Researcher: The target is the transcriptional regulator ClgR from Microbacteriaceae, possibly just one domain: MVLVRQEIGDVLRDFRLQKGRTLRQVASKASVALGYLSEVERGQKEASSEILASVADALDTPISVIMREVGDRLAVIEGLNPIPDTIPDDLVAGFDSDLIAR

The starting binder is an antibody Fv: VH: QVQLQQSGAELVRPGTSVKISCKASGYIFLGRYMGWVKQRPGHGLEWIGDIKPYTGRTNYNEKFKGKATLTADTSSSTAYMQLSSLTSEDSAVYFCATGRRVLEYWGQGTTLTVSS VL: DIQMTQSSSSFSVSLGDRTTITCKASEDLEDLVAWFQQKPGNAPRLLISGEFDLATGVPSRFSGSGSGKDYTLSITSLQTEDVATYYCQQMLTLISTFGGGTKLEIK

Predicted starting complex, target first:
Amino acid sequence: MVLVRQEIGDVLRDFRLQKGRTLRQVASKASVALGYLSEVERGQKEASSEILASVADALDTPISVIMREVGDRLAVIEGLNPIPDTIPDDLVAGFDSDLIAR
Amino acid sequence: QVQLQQSGAELVRPGTSVKISCKASGYIFLGRYMGWVKQRPGHGLEWIGDIKPYTGRTNYNEKFKGKATLTADTSSSTAYMQLSSLTSEDSAVYFCATGRRVLEYWGQGTTLTVSS
Amino acid sequence: DIQMTQSSSSFSVSLGDRTTITCKASEDLEDLVAWFQQKPGNAPRLLISGEFDLATGVPSRFSGSGSGKDYTLSITSLQTEDVATYYCQQMLTLISTFGGGTKLEIK
Repeated sequence: MVLVRQEIGDVLRDFRLQKGRTLRQVASKASVALGYLSEVERGQKEASSEILASVADALDTPISVIMREVGDRLAVIEGLNPIPDTIPDDLVAGFDSDLIAR
Repeated sequence: QVQLQQSGAELVRPGTSVKISCKASGYIFLGRYMGWVKQRPGHGLEWIGDIKPYTGRTNYNEKFKGKATLTADTSSSTAYMQLSSLTSEDSAVYFCATGRRVLEYWGQGTTLTVSS
Repeated sequence: DIQMTQSSSSFSVSLGDRTTITCKASEDLEDLVAWFQQKPGNAPRLLISGEFDLATGVPSRFSGSGSGKDYTLSITSLQTEDVATYYCQQMLTLISTFGGGTKLEIK
């Protein structure tokens, strides 16, 4: 059984770790309690859209990038063939590559 | 039931390379990272690094950069660790392990002996 | 890298006693610590995941606690199957580290 909140939490944690940030740093910038952000990352709480937006902003990451990664991971779990987080060369030319599936 | 089955013990000479395999079953291989841990007697557990099979992205402990190379074969649900330029310091038991955020499921271990 | 120190490499305790195993970090871990049990000849077993969550199938006599840089694993009513080596692991950073291990023996 797929739990969307678990994948959202995993993605938020992964982005935070890759940016070299602690729970405290992100929670402070997003104006959320440390324990609450921890529960969101562990998949034990579902964050509201407002909380997700605040956390994404604290991570200097567009919410659309976060939600696309969540979608890609869910597709893996569902047995689909997702596109990893690669930015195509033509993105410099202003094309939207989000719809390219492989 | 998650299972991680590692390749068998290896006896090799210094200066060579070895590739240890970890075949996964009972979960969605692409959906989780695979971690690798070294254990020498008297040295406890050392985290080597991990790989996310779905992207191929790796993270390495600095101590093991240049020593270990992590790869994954998604078609066979198998992770690999190659150890290069082997010395006696590389003689250890090596584990693969996986989980969502922690190393919840562990392989049985692969004993590597580097002997002249 | 974050240093993880387990001050005792080994010690002996009596059956039925309460015991604690300590782990000290070089930085505040924000409660992001895991604990593992390893018996001779076996792979490590997860006991406590981050924020002191008891892992599935682990007896309730095991618990984790602590804050900041100082963390403990507690075992109440020690049993013979608890003879093992115990490791802490910090989960704060991408590059993770383990403590040196504490071997628990029965008198």

What is the site?

Modeller: A largely helical surface mixing acids such as D10, arginines such as R13, R24 and R42, and hydrophobic residues such as L23 and V76. H: and L: mark the binder's heavy and light chains, target residues have no prefix, and numbering runs sequentially along each chain. Nothing here has been made or tested; all structures and binding effects are predicted. Each mutant is compared with the template, the best design so far.

Researcher: L:E30 in CDR-L1 forms a salt bridge with R24 and hydrogen-bonds to T22 and the backbone of L23 and R24. Does L:E30→N compromise recognition?

Modeller: Yes, predicted recognition is severely compromised, and the mutant cannot be placed reliably. Asparagine is shorter and neutral, so it probably cannot sustain that network.

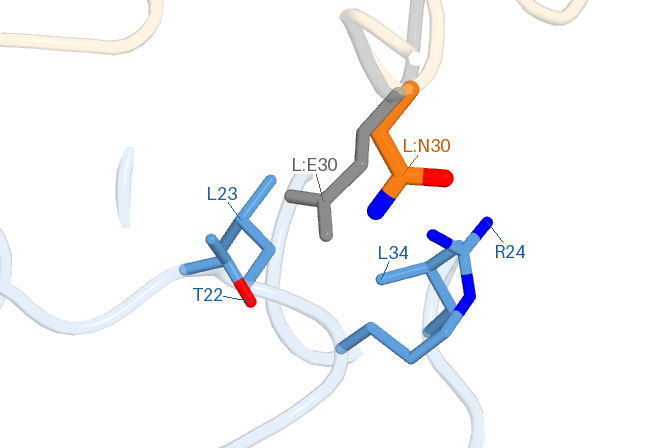
L:E30→N overlaid on the template pose near T22, L23 and R24, with the old side chain gray, the new one orange and target residues blue. The close-ups each come from a single predicted structure, whose polar contacts are dashed; only those that persist from model to model count as bonds in the text.

Researcher: H:Y54 in CDR-H2 rests against V76 and P82. Is binding diminished in the H:Y54→I mutant?

Modeller: Yes, predicted binding is greatly diminished, with no dependable binding mode. Isoleucine is hydrophobic but may lack tyrosine's reach.

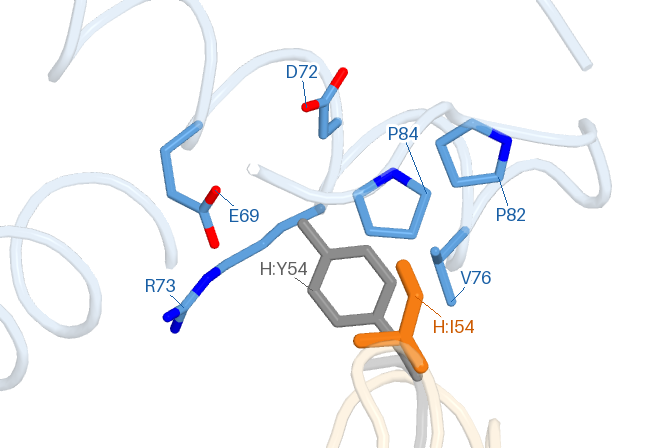
H:Y54→I overlaid on the template pose near V76 and P82.

Researcher: What is the expected outcome of H:Y54→A at that same contact?

Modeller: Likely much impaired, again without a trustworthy pose. A methyl group presumably leaves the space beside V76 empty.

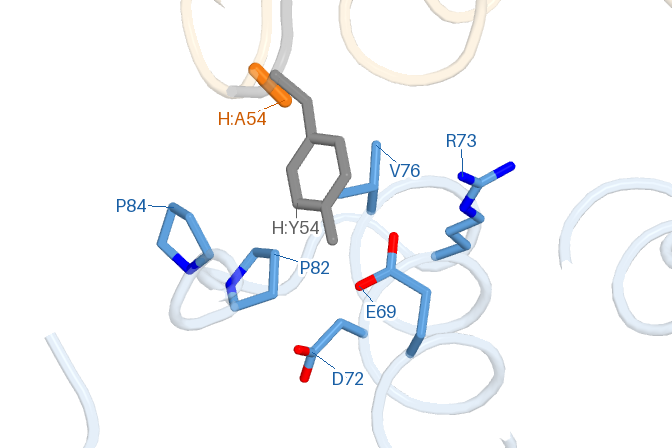
H:Y54→A overlaid on the template pose near V76 and P82.

Researcher: L:T93 in CDR-L3 only grazes L17. Where does L:T93→I stand?

Modeller: Far behind the template in predicted binding, with its placement uncertain. So slight a contact does not explain this, though the extra bulk might disturb the loop.

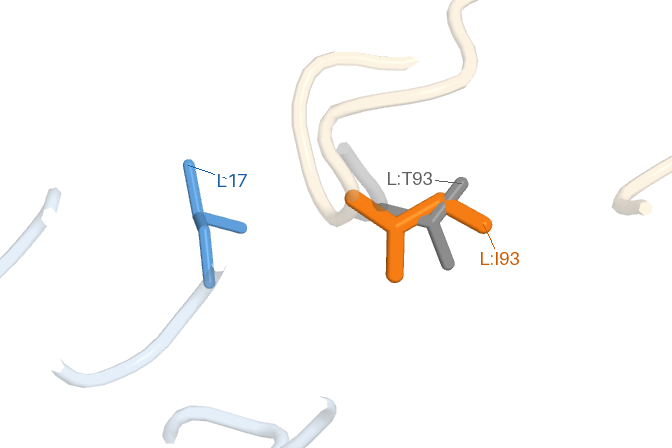
L:T93→I overlaid on the template pose near L17.

Researcher: L:L32 in CDR-L1 lies against L23. Would L:L32→E disrupt binding?

Modeller: No, it enhances predicted binding and becomes the template. Glutamate keeps the L23 contact and forms a salt bridge with R13, which also gains a hydrogen bond from the L:M91 backbone. Engaging R13 apparently outweighs the nearby like charge of E41 and the loss of the L:E51 hydrogen bond to S38 and the L:D53 salt bridge with R42.

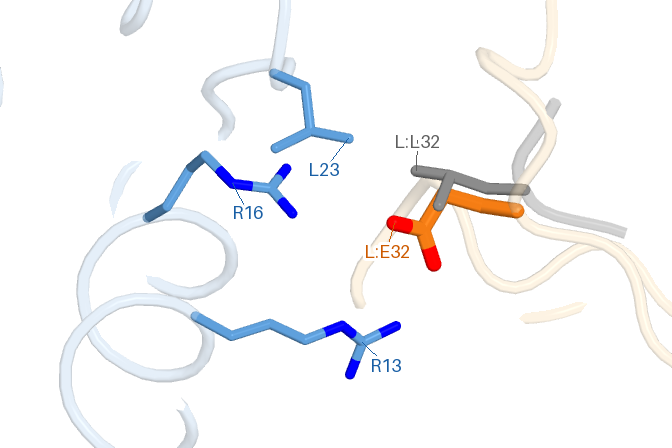
L:L32→E with R13, R16 and L23.

Researcher: H:R101 in CDR-H3 now touches R13 and R42, its positive charge close to that of R13. Does H:R101→V hurt or help?

Modeller: Neither, by prediction, so the template stays. Valine still touches R13, and L:D53 regains its salt bridge with R42. Relief from repulsion may be offset by lost packing, including its own against R42.

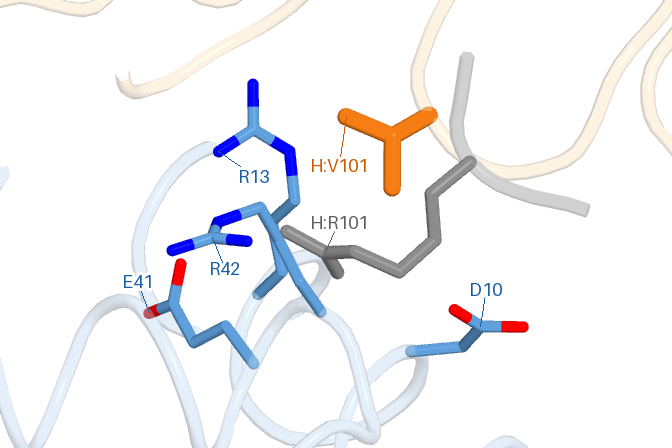
H:R101→V with D10, R13, E41 and R42.

Researcher: Does H:R101→Q, replacing that same arginine, compromise recognition?

Modeller: No, predicted recognition improves greatly, and this is the new template. Glutamine lies against R13 and hydrogen-bonds to D10 and the E41 backbone. Elsewhere, H:K52 pairs with D14, H:R100 bonds to the R42 backbone, and L:E51 recovers S38. Since valine also removes the charge, glutamine's hydrogen bonds probably make the difference.

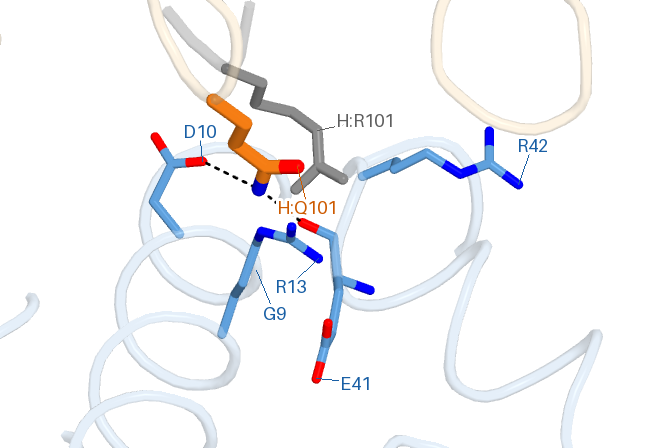
H:R101→Q with D10, R13, E41 and R42.

Researcher: H:T55 in CDR-H2 just brushes I87. Is binding diminished in the H:T55→F mutant?

Modeller: No, predicted binding is about the same, and threonine stays. The ring settles against D72 and R73, while H:R57 pairs with E69 but approaches the like charge of R73. These changes may cancel.

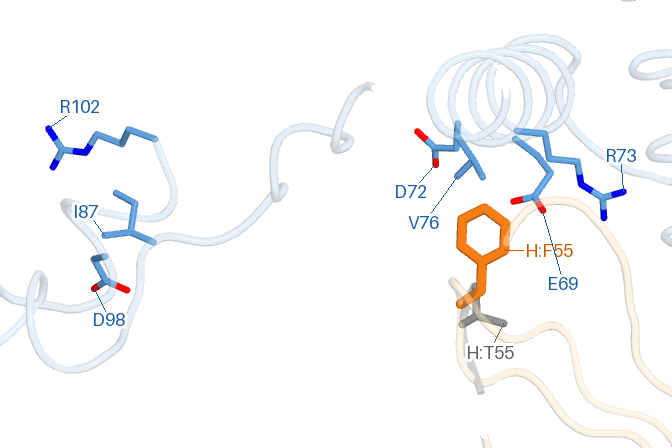
H:T55→F with E69, D72, R73 and I87.

Researcher: In this template H:Y54 contacts D72, V76 and I83. What is expected of H:Y54→R?

Modeller: Likely improved, and it becomes the template. Arginine keeps the V76 contact and adds a salt bridge with E69, despite R73 nearby, while H:R57 gains a hydrogen bond to Q18. Given isoleucine and alanine on the starting design, the position seems to need reach, which arginine supplies along with a useful charge.

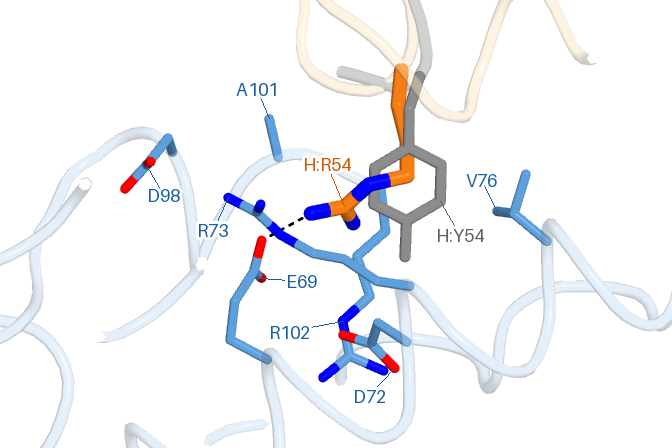
H:Y54→R with E69, D72, R73 and V76.

Researcher: H:R32 in CDR-H1 has no lasting contact with the target. Where does H:R32→S stand?

Modeller: Level with the template in the model, so it is not adopted. Serine makes no lasting contact either, suggesting the position contributes little.

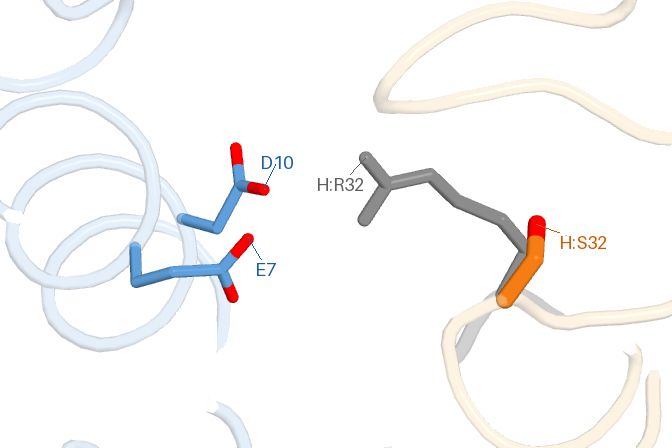
H:R32→S with E7 and D10.

Researcher: L:D53 in CDR-L2 now only skims R42 and Q44. Would L:D53→G disrupt binding?

Modeller: No, predicted binding looks undisturbed, and the template stands. Glycine loses those marginal contacts, which presumably add little, and H:R57 nestles against Q18.

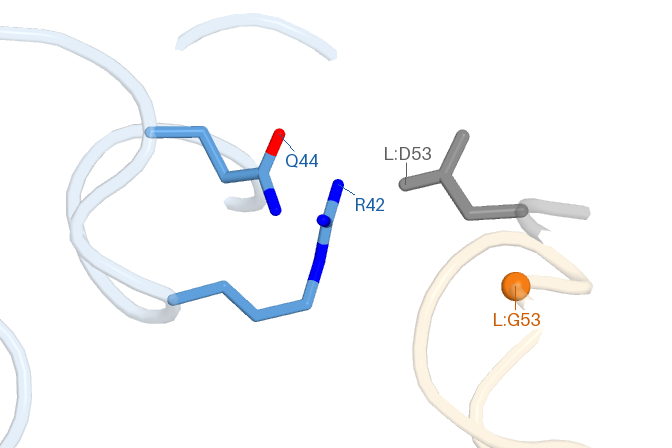
L:D53→G with R42 and Q44.

Researcher: L:E51, also in CDR-L2, hydrogen-bonds to S38 and leans on R42. Does L:E51→D hurt or help?

Modeller: Neither, as modelled, and glutamate stays. The shorter acid keeps touching R42 but loses S38, so that hydrogen bond looks dispensable.

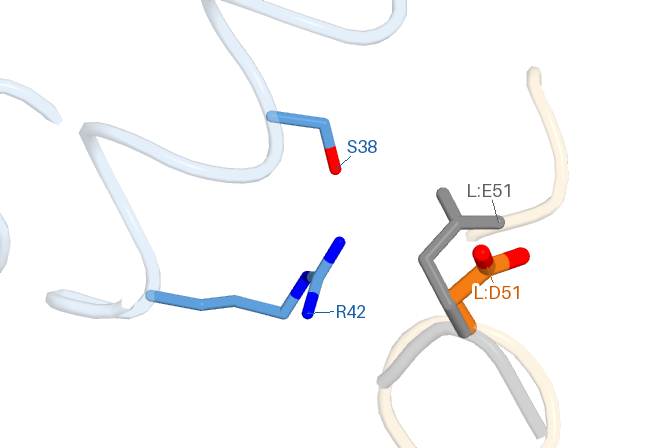
L:E51→D with S38 and R42.

Researcher: L:D28 in CDR-L1 forms a salt bridge with R24. Does L:D28→Y compromise recognition?

Modeller: Yes, predicted recognition is compromised. Tyrosine makes only glancing contact with R24, which probably cannot replace the charge pair.

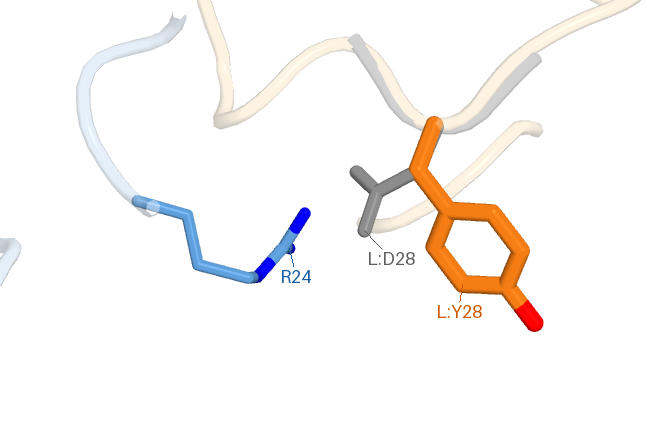
L:D28→Y with R24.

Researcher: L:T93 still only grazes L17. Is binding diminished in the L:T93→G mutant?

Modeller: No, predicted binding is comparable, and threonine stays. Glycine also grazes L17, although L:E30, L:L92 and L:L94 lose packing against L34, T22 and Q18 respectively, and L:E32 nears E41. The position may tolerate shrinking better than growing, though the isoleucine result comes from an earlier template.

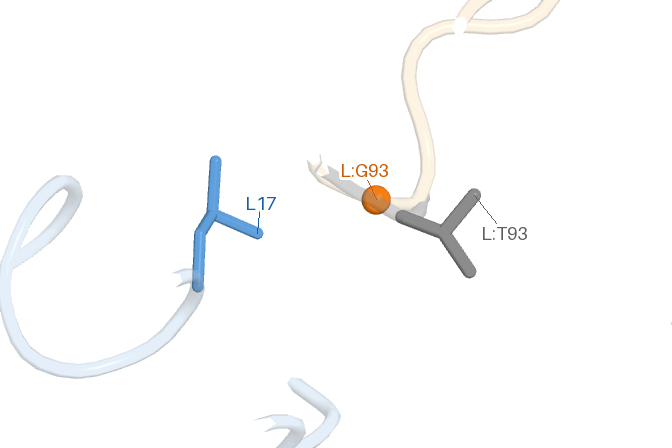
L:T93→G with L17.

Researcher: What is the expected outcome of L:D28→S, at the aspartate paired with R24?

Modeller: Likely impaired. Serine makes no sustained contact with the target. With both a large and a small neutral residue falling behind, the negative charge is probably what matters.

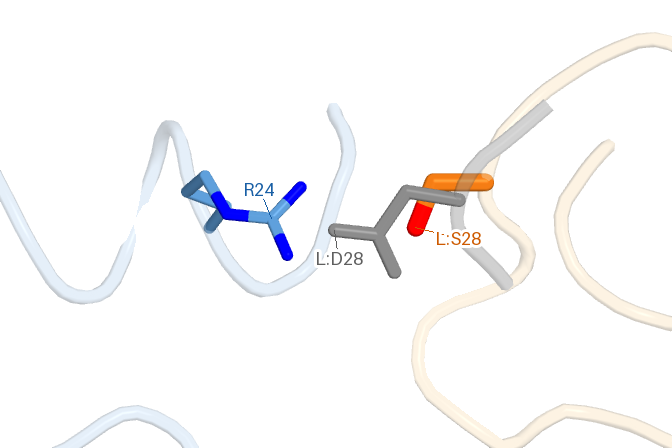
L:D28→S with R24.

Researcher: L:L92 in CDR-L3 sits against T22. Where does L:L92→V stand?

Modeller: Level in predicted binding, so leucine stays. Valine gives up T22 and only brushes L17, while L:E32 gains a salt bridge with R16 but nears E41. The gains and losses may balance.

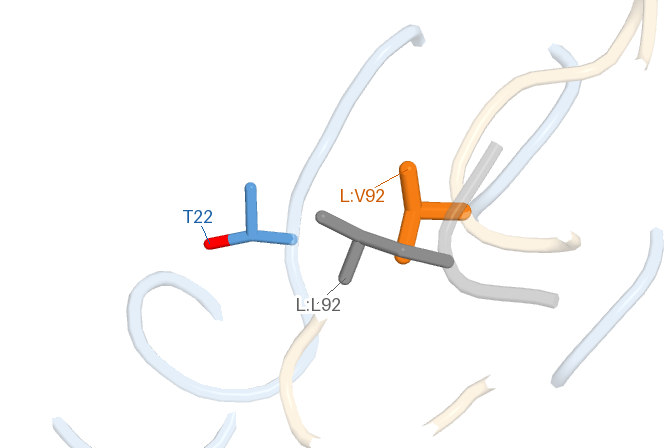
L:L92→V with T22.

Researcher: Which design is best overall?

Modeller: The one carrying L:L32→E/H:R101→Q/H:Y54→R. Its predicted binding is far better than the starting design's, and its interface is modelled with confidence.

Its sequence is: VH: QVQLQQSGAELVRPGTSVKISCKASGYIFLGRYMGWVKQRPGHGLEWIGDIKPRTGRTNYNEKFKGKATLTADTSSSTAYMQLSSLTSEDSAVYFCATGRQVLEYWGQGTTLTVSS VL: DIQMTQSSSSFSVSLGDRTTITCKASEDLEDEVAWFQQKPGNAPRLLISGEFDLATGVPSRFSGSGSGKDYTLSITSLQTEDVATYYCQQMLTLISTFGGGTKLEIK

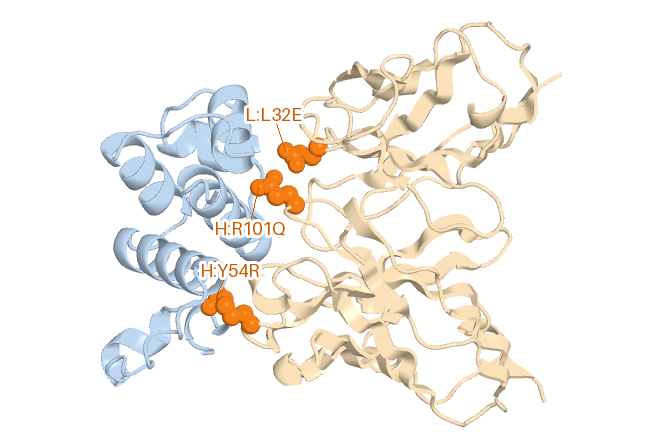
The final complex, with the target pale blue, the binder pale orange and side chains that differ from the start as orange spheres.

Researcher: What does this target want from a binder?

Modeller: The predictions favor acids in CDR-L1: L:D28 and L:E30 facing R24, with L:E30 also bonding to T22 and the neighboring backbone, and L:E32 pairing with R13. At H:101 they favor neutral, polar glutamine, which reaches D10 and the E41 backbone, over arginine or valine. At H:54 they favor a long side chain against V76, with arginine, paired to E69, the best of those tried. H:R100 also pairs with D10, though no mutant probes its importance.

H:32, H:55, L:51, L:53 and L:92 each accept the substitution tried, without predicted gain. The predictions argue against neutral replacements at L:28 or L:30, short side chains at H:54, a positive charge beside R13 at H:101, and isoleucine at L:93.